Reshaping a nanobody against a DUF4180 protein

The starting design was a 123-residue nanobody that rested its CDR2 and CDR3 loops on a mostly helical surface of a bacterial DUF4180 domain-containing protein. All structures and binding outcomes here were predicted, not measured.

Target: MTIVSPWFELPPQPAGTFDPRAVITACIESGSHALLMDHDALPPAFFDLSTGAAGALVQGLTQYEIRMAGVVPDASIHSRPFQDFAREANRGRWFRFFPDREQAVAWLSAE

Starting nanobody: EVQLVESGGGLVKPGGSLRLSCAASGRTSSINTMAWFRQAPGKEREFVSAIIPFGIALYADSVKGRFTISRDNAKNSLYLQMNSLRAEDTAVYYCAAQLRFGAVKDPENYDYWGQGTLVTVSS

Computed backbone of the complex, before any changes:
Amino acid sequence: MTIVSPWFELPPQPAGTFDPRAVITACIESGSHALLMDHDALPPAFFDLSTGAAGALVQGLTQYEIRMAGVVPDASIHSRPFQDFAREANRGRWFRFFPDREQAVAWLSAE
Amino acid sequence: EVQLVESGGGLVKPGGSLRLSCAASGRTSSINTMAWFRQAPGKEREFVSAIIPFGIALYADSVKGRFTISRDNAKNSLYLQMNSLRAEDTAVYYCAAQLRFGAVKDPENYDYWGQGTLVTVSS
């Protein structure tokens, strides 16, 4: 008997474009209120805060009460603004960033 | 309805400093991002700096290290401290507010604008 995962895992995303609306829609259509984005599901546009992509995703997560865990193996390679953003996110309840998948899954599962 | 009013512009010598202010009023609780843009004569309006959620500051490369953006939520005010001013910083500076998230450096993604304040950097 296959156990249905309590979270929706976003498939790897192509480099270049990132559509936060499509991500939220996919999670809703899965019936889950938990979203996992492994490192290959977080494209460069997400890490560039000036694109607005991270903000739009967070707004959708909050609006539809979806908890999201993102895997960022080495935060230090990203911009200072992104590092500050991730630090502040990790103080909240709706989305957090972790250095590996195991920690991300543990957080999604605990709540 | 959001109203934005800039102040603090003026004439300053190269190497000098100015501090711009932007007072926001109206339904300010819905503002996600506030920014400064500038427009020099004969040029298109260009991004200078923004504060996005969590108080994170973003800067155009041309002003990074010289300009500092800050926001006082209690006063609903946005500030731009401009140091080490250069002739190419001469422009009308605009305060802008974004209600919906979009590309931060694109003026078309901002819903409200102030009237602008002139900064002239000249000997």
């Amino acid at each position: 008997m296959t156990i249905v995962s309590p979270w929706f895992e976003l498939p790897p995303q192509p480099a270049g474009t990132f559509d936060p609306r499509a991500v939220i829609t996919a999670c809703i259509e899965s019936g889950s209120h938990a979203l996992l984005m492994d490192h290959d599901a977080l494209p460069p546009a997400f890490f560039d805060l000036s694109t607005g992509a991270a903000g739009a995703l967070v707004q959708g997560l909050t609006q539809y009460e979806i908890r999201m865990a993102g895997v960022v193996p080495d935060a230090s390679i990203h911009s200072r603004p992104f590092q500050d953003f991730a630090r502040e996110a990790n103080r909240g309840r709706w989305f957090r960033f972790f250095p590996d998948r195991e920690q991300a899954v543990a957080w999604l599962s605990a709540e | 309805e959001v109203q934005l009013v800039e102040s603090g512009g003026g004439l300053v010598k190269p190497g000098g400093s100015l501090r711009l202010s932007c007072a926001a009023s109206g339904r300010t609780s819905s503002i996600n991002t506030m920014a400064w843009f500038r427009q020099a004569p004969g040029k298109e309006r260009e991004f200078v700096s923004a504060i996005i959620p969590f108080g994170i500051a973003l800067y155009a490369d041309s002003v990074k290290g010289r300009f500092t953006i800050s926001r006082d939520n209690a006063k609903n005010s946005l500030y731009l401290q401009m140091n080490s001013l250069r002739a190419e910083d001469t422009a009308v500076y605009y305060c802008a507010a974004q209600l919906r998230f979009g590309a931060v450096k694109d003026p078309e993604n901002y819903d409200y604008w102030g009237q602008g304040t002139l900064v002239t950097v000249s000997s």

With each chain numbered sequentially, the binder's CDR2 placed I52, F54, I56 and L58 on a largely hydrophobic patch around target L49 and F85. In CDR3, F101 lay against a helix, while A103 and V104 made backbone hydrogen bonds to the target. Each variant changed binder residues in the baseline, the best design up to that point.

The first variant combined F54→W, at a ring touching target F85, E88, A89 and F95, with V104→H, beside target S50. With these changes, the complex was predicted to form far less readily. No reliable pose emerged; the larger side chains may not have fitted.

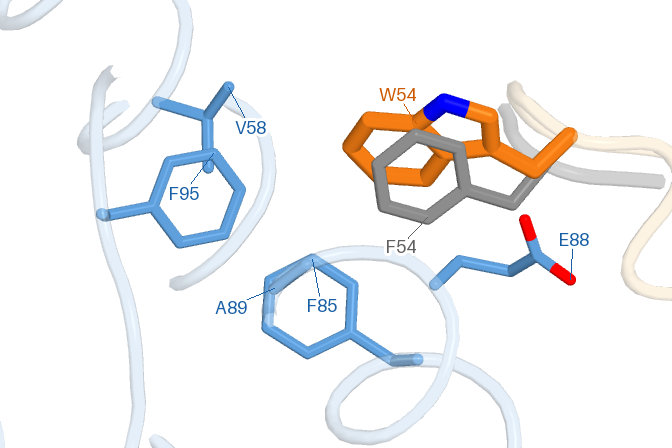
F54→W near target F85, E88, A89 and F95, with the old side chain gray, the new one orange and the target blue. Throughout, dashed lines are the polar contacts of just the one model drawn; the text follows the consensus of the predictions, so the two can differ.

Next, I52→L altered a contact with target L49, and F54→R replaced the ring against target F85 and F95. The binder's modelled hold loosened greatly. Its placement became uncertain, plausibly because arginine brought charge into a hydrophobic site.

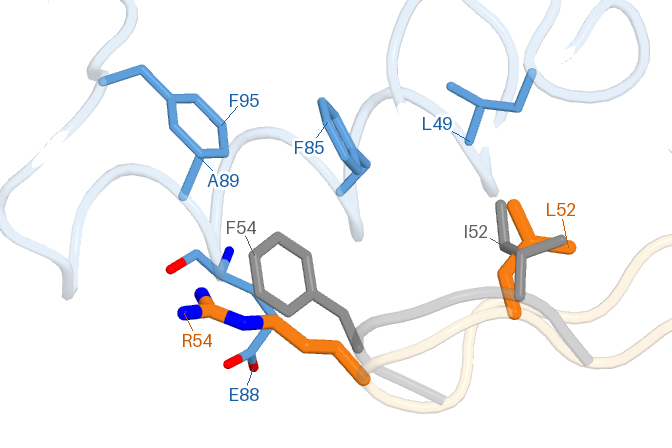
F54→R and I52→L, laid onto the earlier pose, near target L49, F85 and F95.

I56→M changed the residue on target P81, D84 and F85, while F101→A removed the ring on target G55, A56 and Q59. The prediction classed this variant as strongly affinity-reducing. It had no dependable pose, and alanine probably could not cover the helix as the ring had.

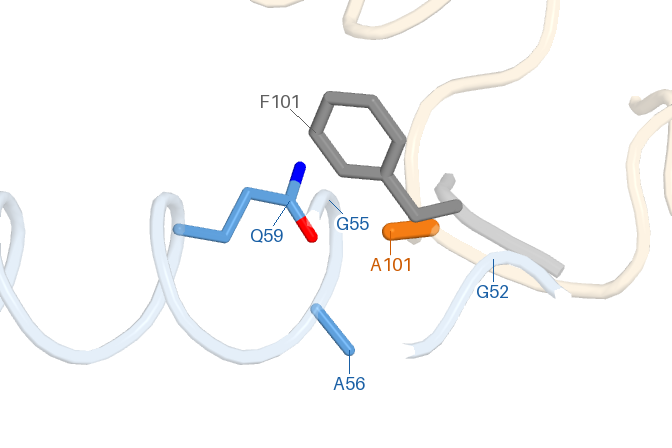
F101→A beside target G55, A56 and Q59.

I56→G removed the side chain on target P81, D84 and F85, and G102→A enlarged a residue that grazed target S50, T51 and G52. The complex was expected to form much less readily. No clear arrangement appeared, perhaps reflecting lost packing and a more flexible CDR2.

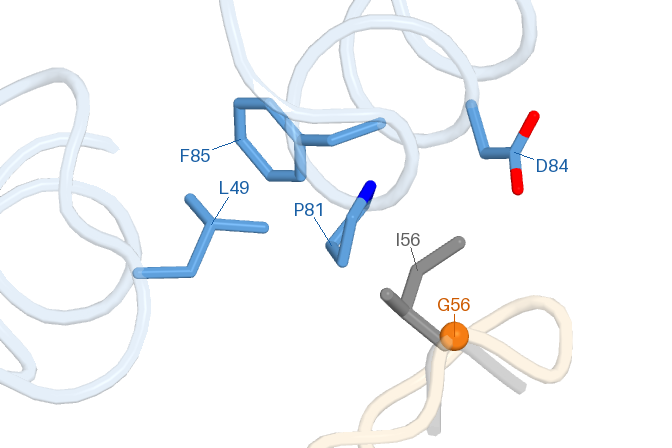
I56→G, laid onto the earlier pose, near target P81, D84 and F85.

F101→Y added a hydroxyl to the ring on target G55, A56 and Q59, and V104→L lengthened the side chain on target S50. With both present, the predicted hold tightened, and this became the baseline. Both positions kept the same partners, so the contacts did not explain the gain.

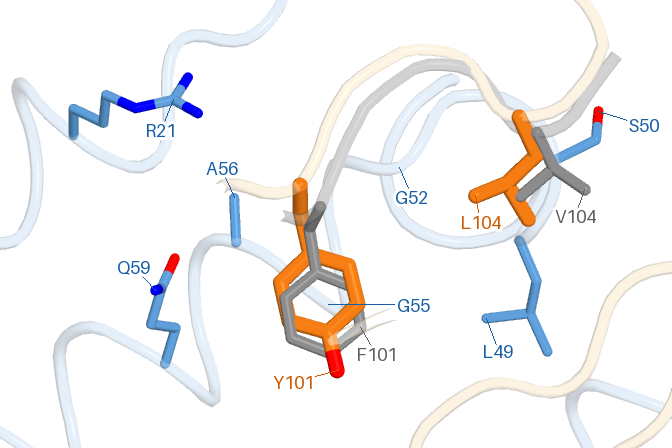
F101→Y and V104→L beside target S50, G55, A56 and Q59.

F54→L then replaced the ring against target F85 and F95, and L104→R put a charge beside target S50. The pair was computed to be strongly affinity-reducing. The pose was unresolved; leucine may have underfilled the ring's site, or arginine may have disturbed CDR3.

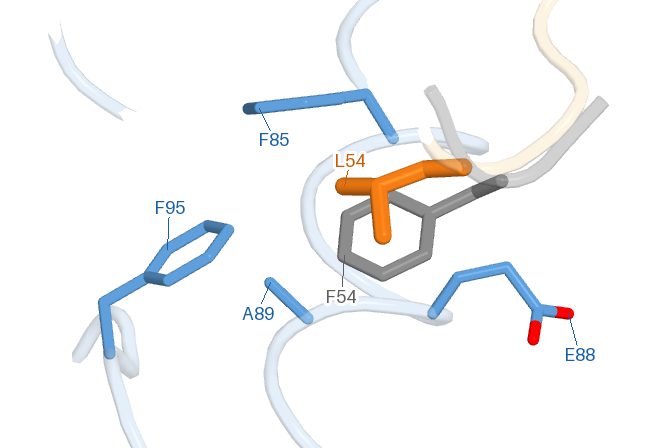
F54→L, laid onto the earlier pose, near target F85, E88, A89 and F95.

L58→V shortened a residue now touching target L49, S50 and P81, and K105→P replaced another neighbour of S50. The modelled complex formed far less readily. No trustworthy pose remained, possibly because valine lacked reach or proline distorted the adjoining hydrogen-bonded backbone.

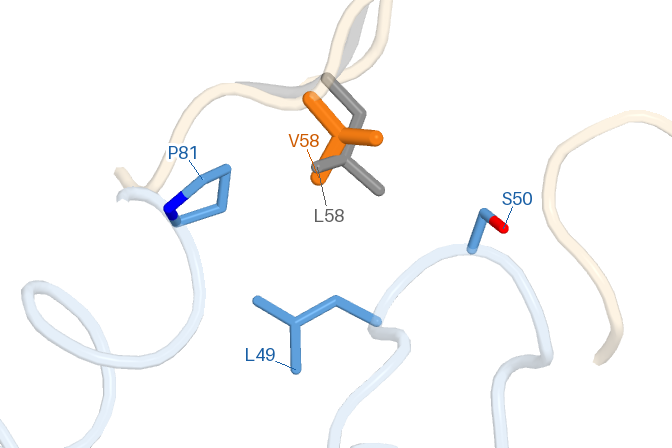
L58→V beside target L49, S50 and P81.

R100→Y removed a positive charge near target R21, while G102→R added one at a residue skimming target T51 and G52. The predicted hold was about the same, and the baseline stayed. Y100 found no steady partner, R102 made only glancing contact, and binder A103 gained packing against target T51. Any relief of repulsion may have been offset by the new arginine.

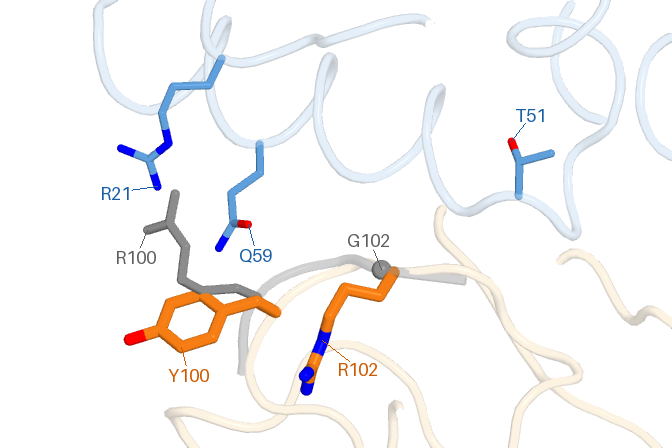
G102→R and R100→Y with target R21, T51 and Q59.

Y101→R replaced the ring on target G55, A56 and Q59, and G102→D placed an acid near target T51 and G52. The predicted classification was strongly affinity-reducing. The binder had no convincing placement, perhaps because a flexible, charged chain substituted poorly for a flat ring.

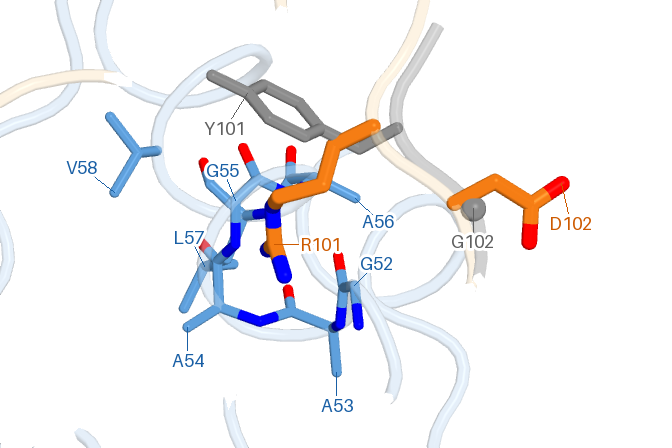
Y101→R and G102→D, laid onto the earlier pose, near target G52 through V58.

P53→L changed a residue that brushed target F85, while Y101→F and L104→V restored the original residues on the target's G55 helix and S50. The complex was predicted to form more readily, making this the baseline. L53 packed against target V58 and F85, and binder I56 took over from L58 on target L49. This design differed from the start only by P53→L, so that change earned credit, probably through added hydrophobic packing.

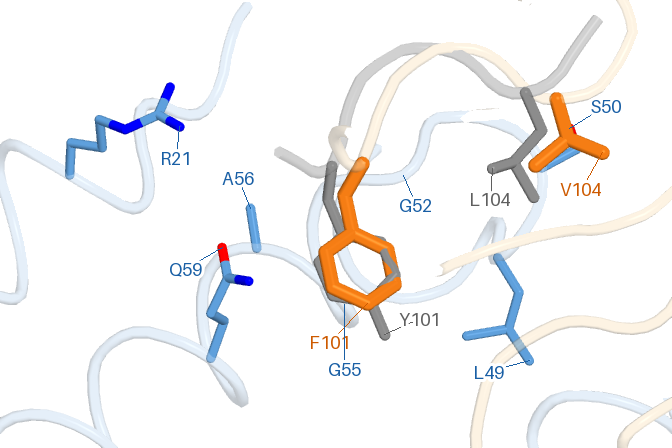
Y101→F and L104→V beside target S50, G55, A56 and Q59.

F101→L removed the ring on target G55, A56 and Q59, and V104→N made the contact with target S50 polar. With these in place, the computed hold loosened sharply. There was no reliable pose; either change could have cost nonpolar packing.

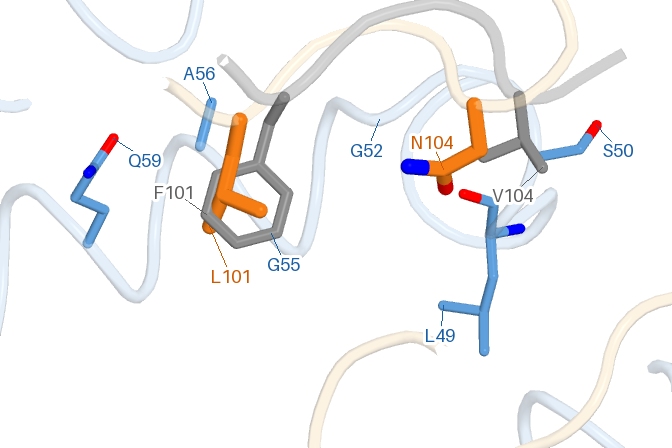
F101→L and V104→N beside target S50, G55, A56 and Q59.

I52→F enlarged the residue on target L49, while F54→R and F101→L replaced the rings at target F85 and G55, respectively. The trio was predicted to reduce affinity greatly. The pose was indeterminate, suggesting that a new ring could not make up for losing the existing ones.

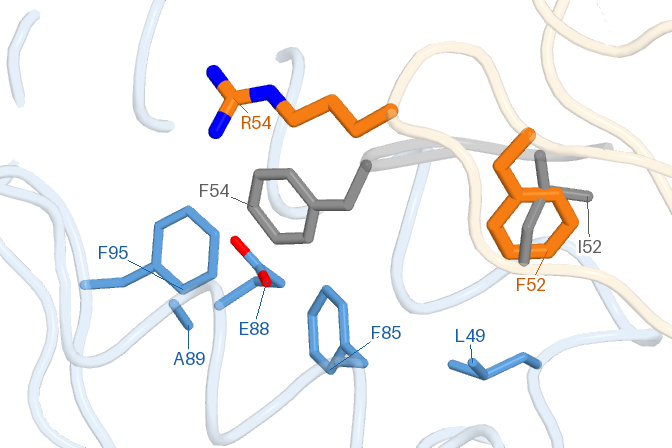
F54→R and I52→F, laid onto the earlier pose, near target L49, F85 and F95.

G102→T, A103→T and V104→Q altered the lightly touching glycine and the residues hydrogen-bonded to target T51 and S50. The complex was expected to form far less readily. No firm pose emerged, and the extra bulk may have prevented the backbones from pairing.

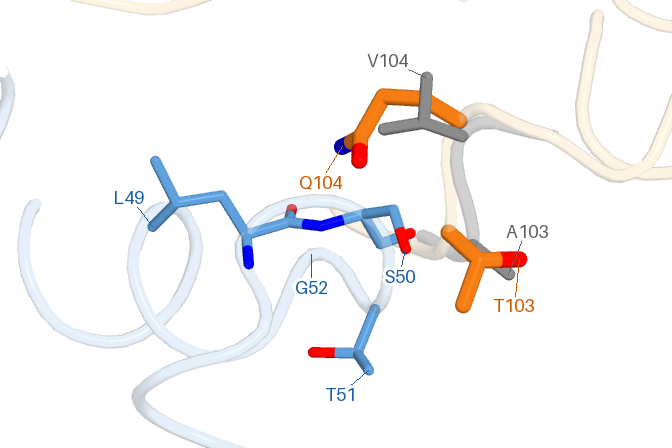
V104→Q and A103→T, laid onto the earlier pose, near target S50 and T51.

F54→E put an acid at the contact with target F85, E88, A89 and F95, alongside F101→L at target G55, A56 and Q59. The modelled grip weakened greatly. Placement was uncertain; besides the loss of both rings, repulsion from target E88 may have contributed.

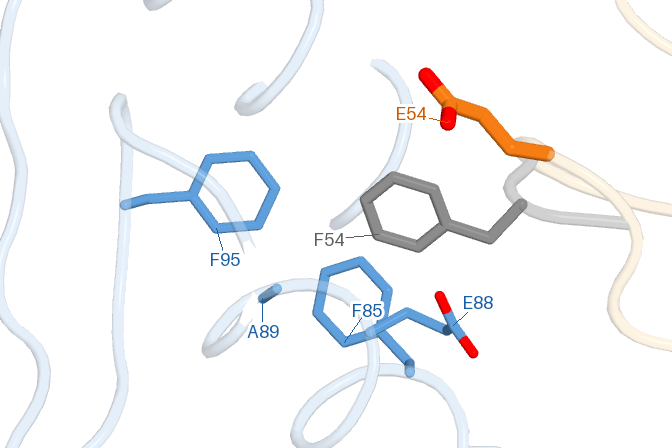
F54→E, laid onto the earlier pose, near target F85, E88, A89 and F95.

I52→E charged the residue on target L49, and V104→A trimmed the one on target S50. This variant was computed to be strongly affinity-reducing. It lacked a clear pose, possibly because burying a carboxylate against leucine is costly.

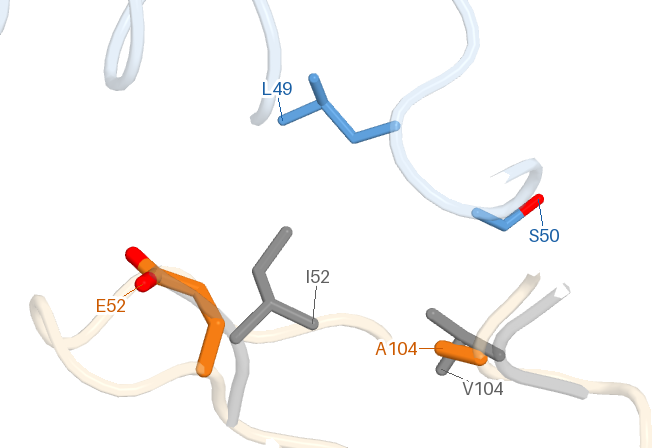
V104→A and I52→E, laid onto the earlier pose, near target L49 and S50.

F54→G removed the ring on target F85, E88, A89 and F95, together with F101→Y at the target's G55 helix and V104→T at target S50. The predicted complex formed much less readily. Y101 and T104 preserved their contacts, but G54 had no steady partner, binder I56 left target L49, and binder A103 lost its hydrogen bond to target T51. The missing ring seemed the likeliest cause.

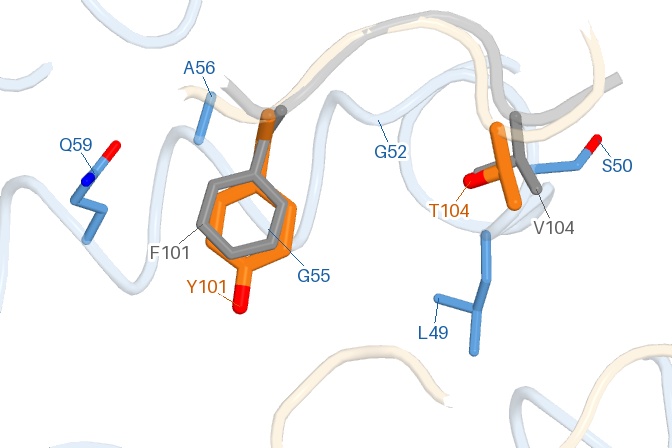
F101→Y and V104→T beside target S50, G55, A56 and Q59.

I52→V shortened the residue on target L49, and G102→S added a small polar side chain at the glancing contact with target S50, T51 and G52. With both present, the predicted hold tightened, and the changes were kept. V52 and S102 touched the target only lightly, while binder L58 regained target L49. The smaller valine may have let CDR2 settle, though neither change was tested alone.

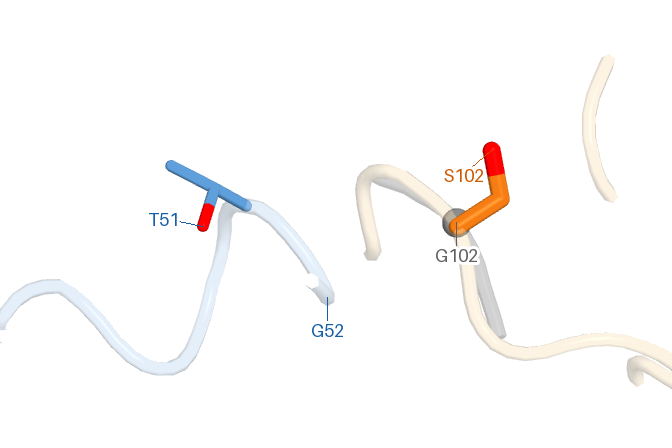
G102→S beside target T51 and G52.

That variant was the best overall. Carrying I52→V, P53→L and G102→S, it was predicted to be far better than the start, with a confidently modelled interface.

Final nanobody: EVQLVESGGGLVKPGGSLRLSCAASGRTSSINTMAWFRQAPGKEREFVSAIVLFGIALYADSVKGRFTISRDNAKNSLYLQMNSLRAEDTAVYYCAAQLRFSAVKDPENYDYWGQGTLVTVSS

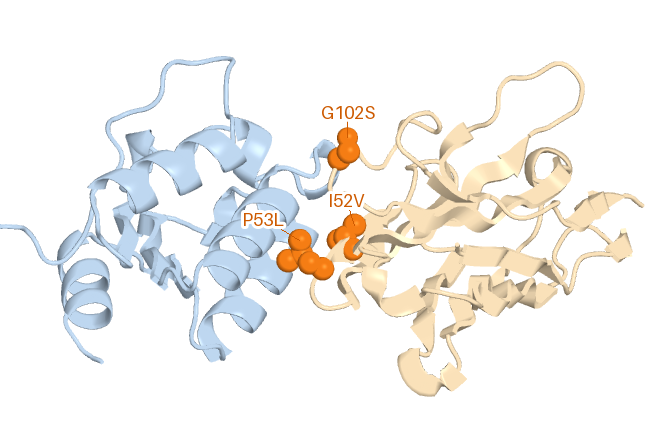
The final complex, with the target pale blue, the binder pale orange and side chains differing from the start as orange spheres.

The predictions favored a hydrophobic CDR2, with F54 against target F85, E88, A89 and F95, leucine at 53 reaching target F85, and I56 and L58 covering target L49 and P81. In CDR3 they favored phenylalanine or tyrosine at 101 against target G55, A56 and Q59. They also favored A103 and valine or leucine at 104, pairing backbones with target T51 and S50, with K105 alongside. At the edges, valine at 52 and serine at 102 worked well together.

They disfavored variants that replaced F54, removed the ring at 101, put charge into the CDR2 patch, shortened 56 or 58, or made 104 polar. Because those changes always came with others, each warning remained an inference, best supported for the rings at binder positions 54 and 101.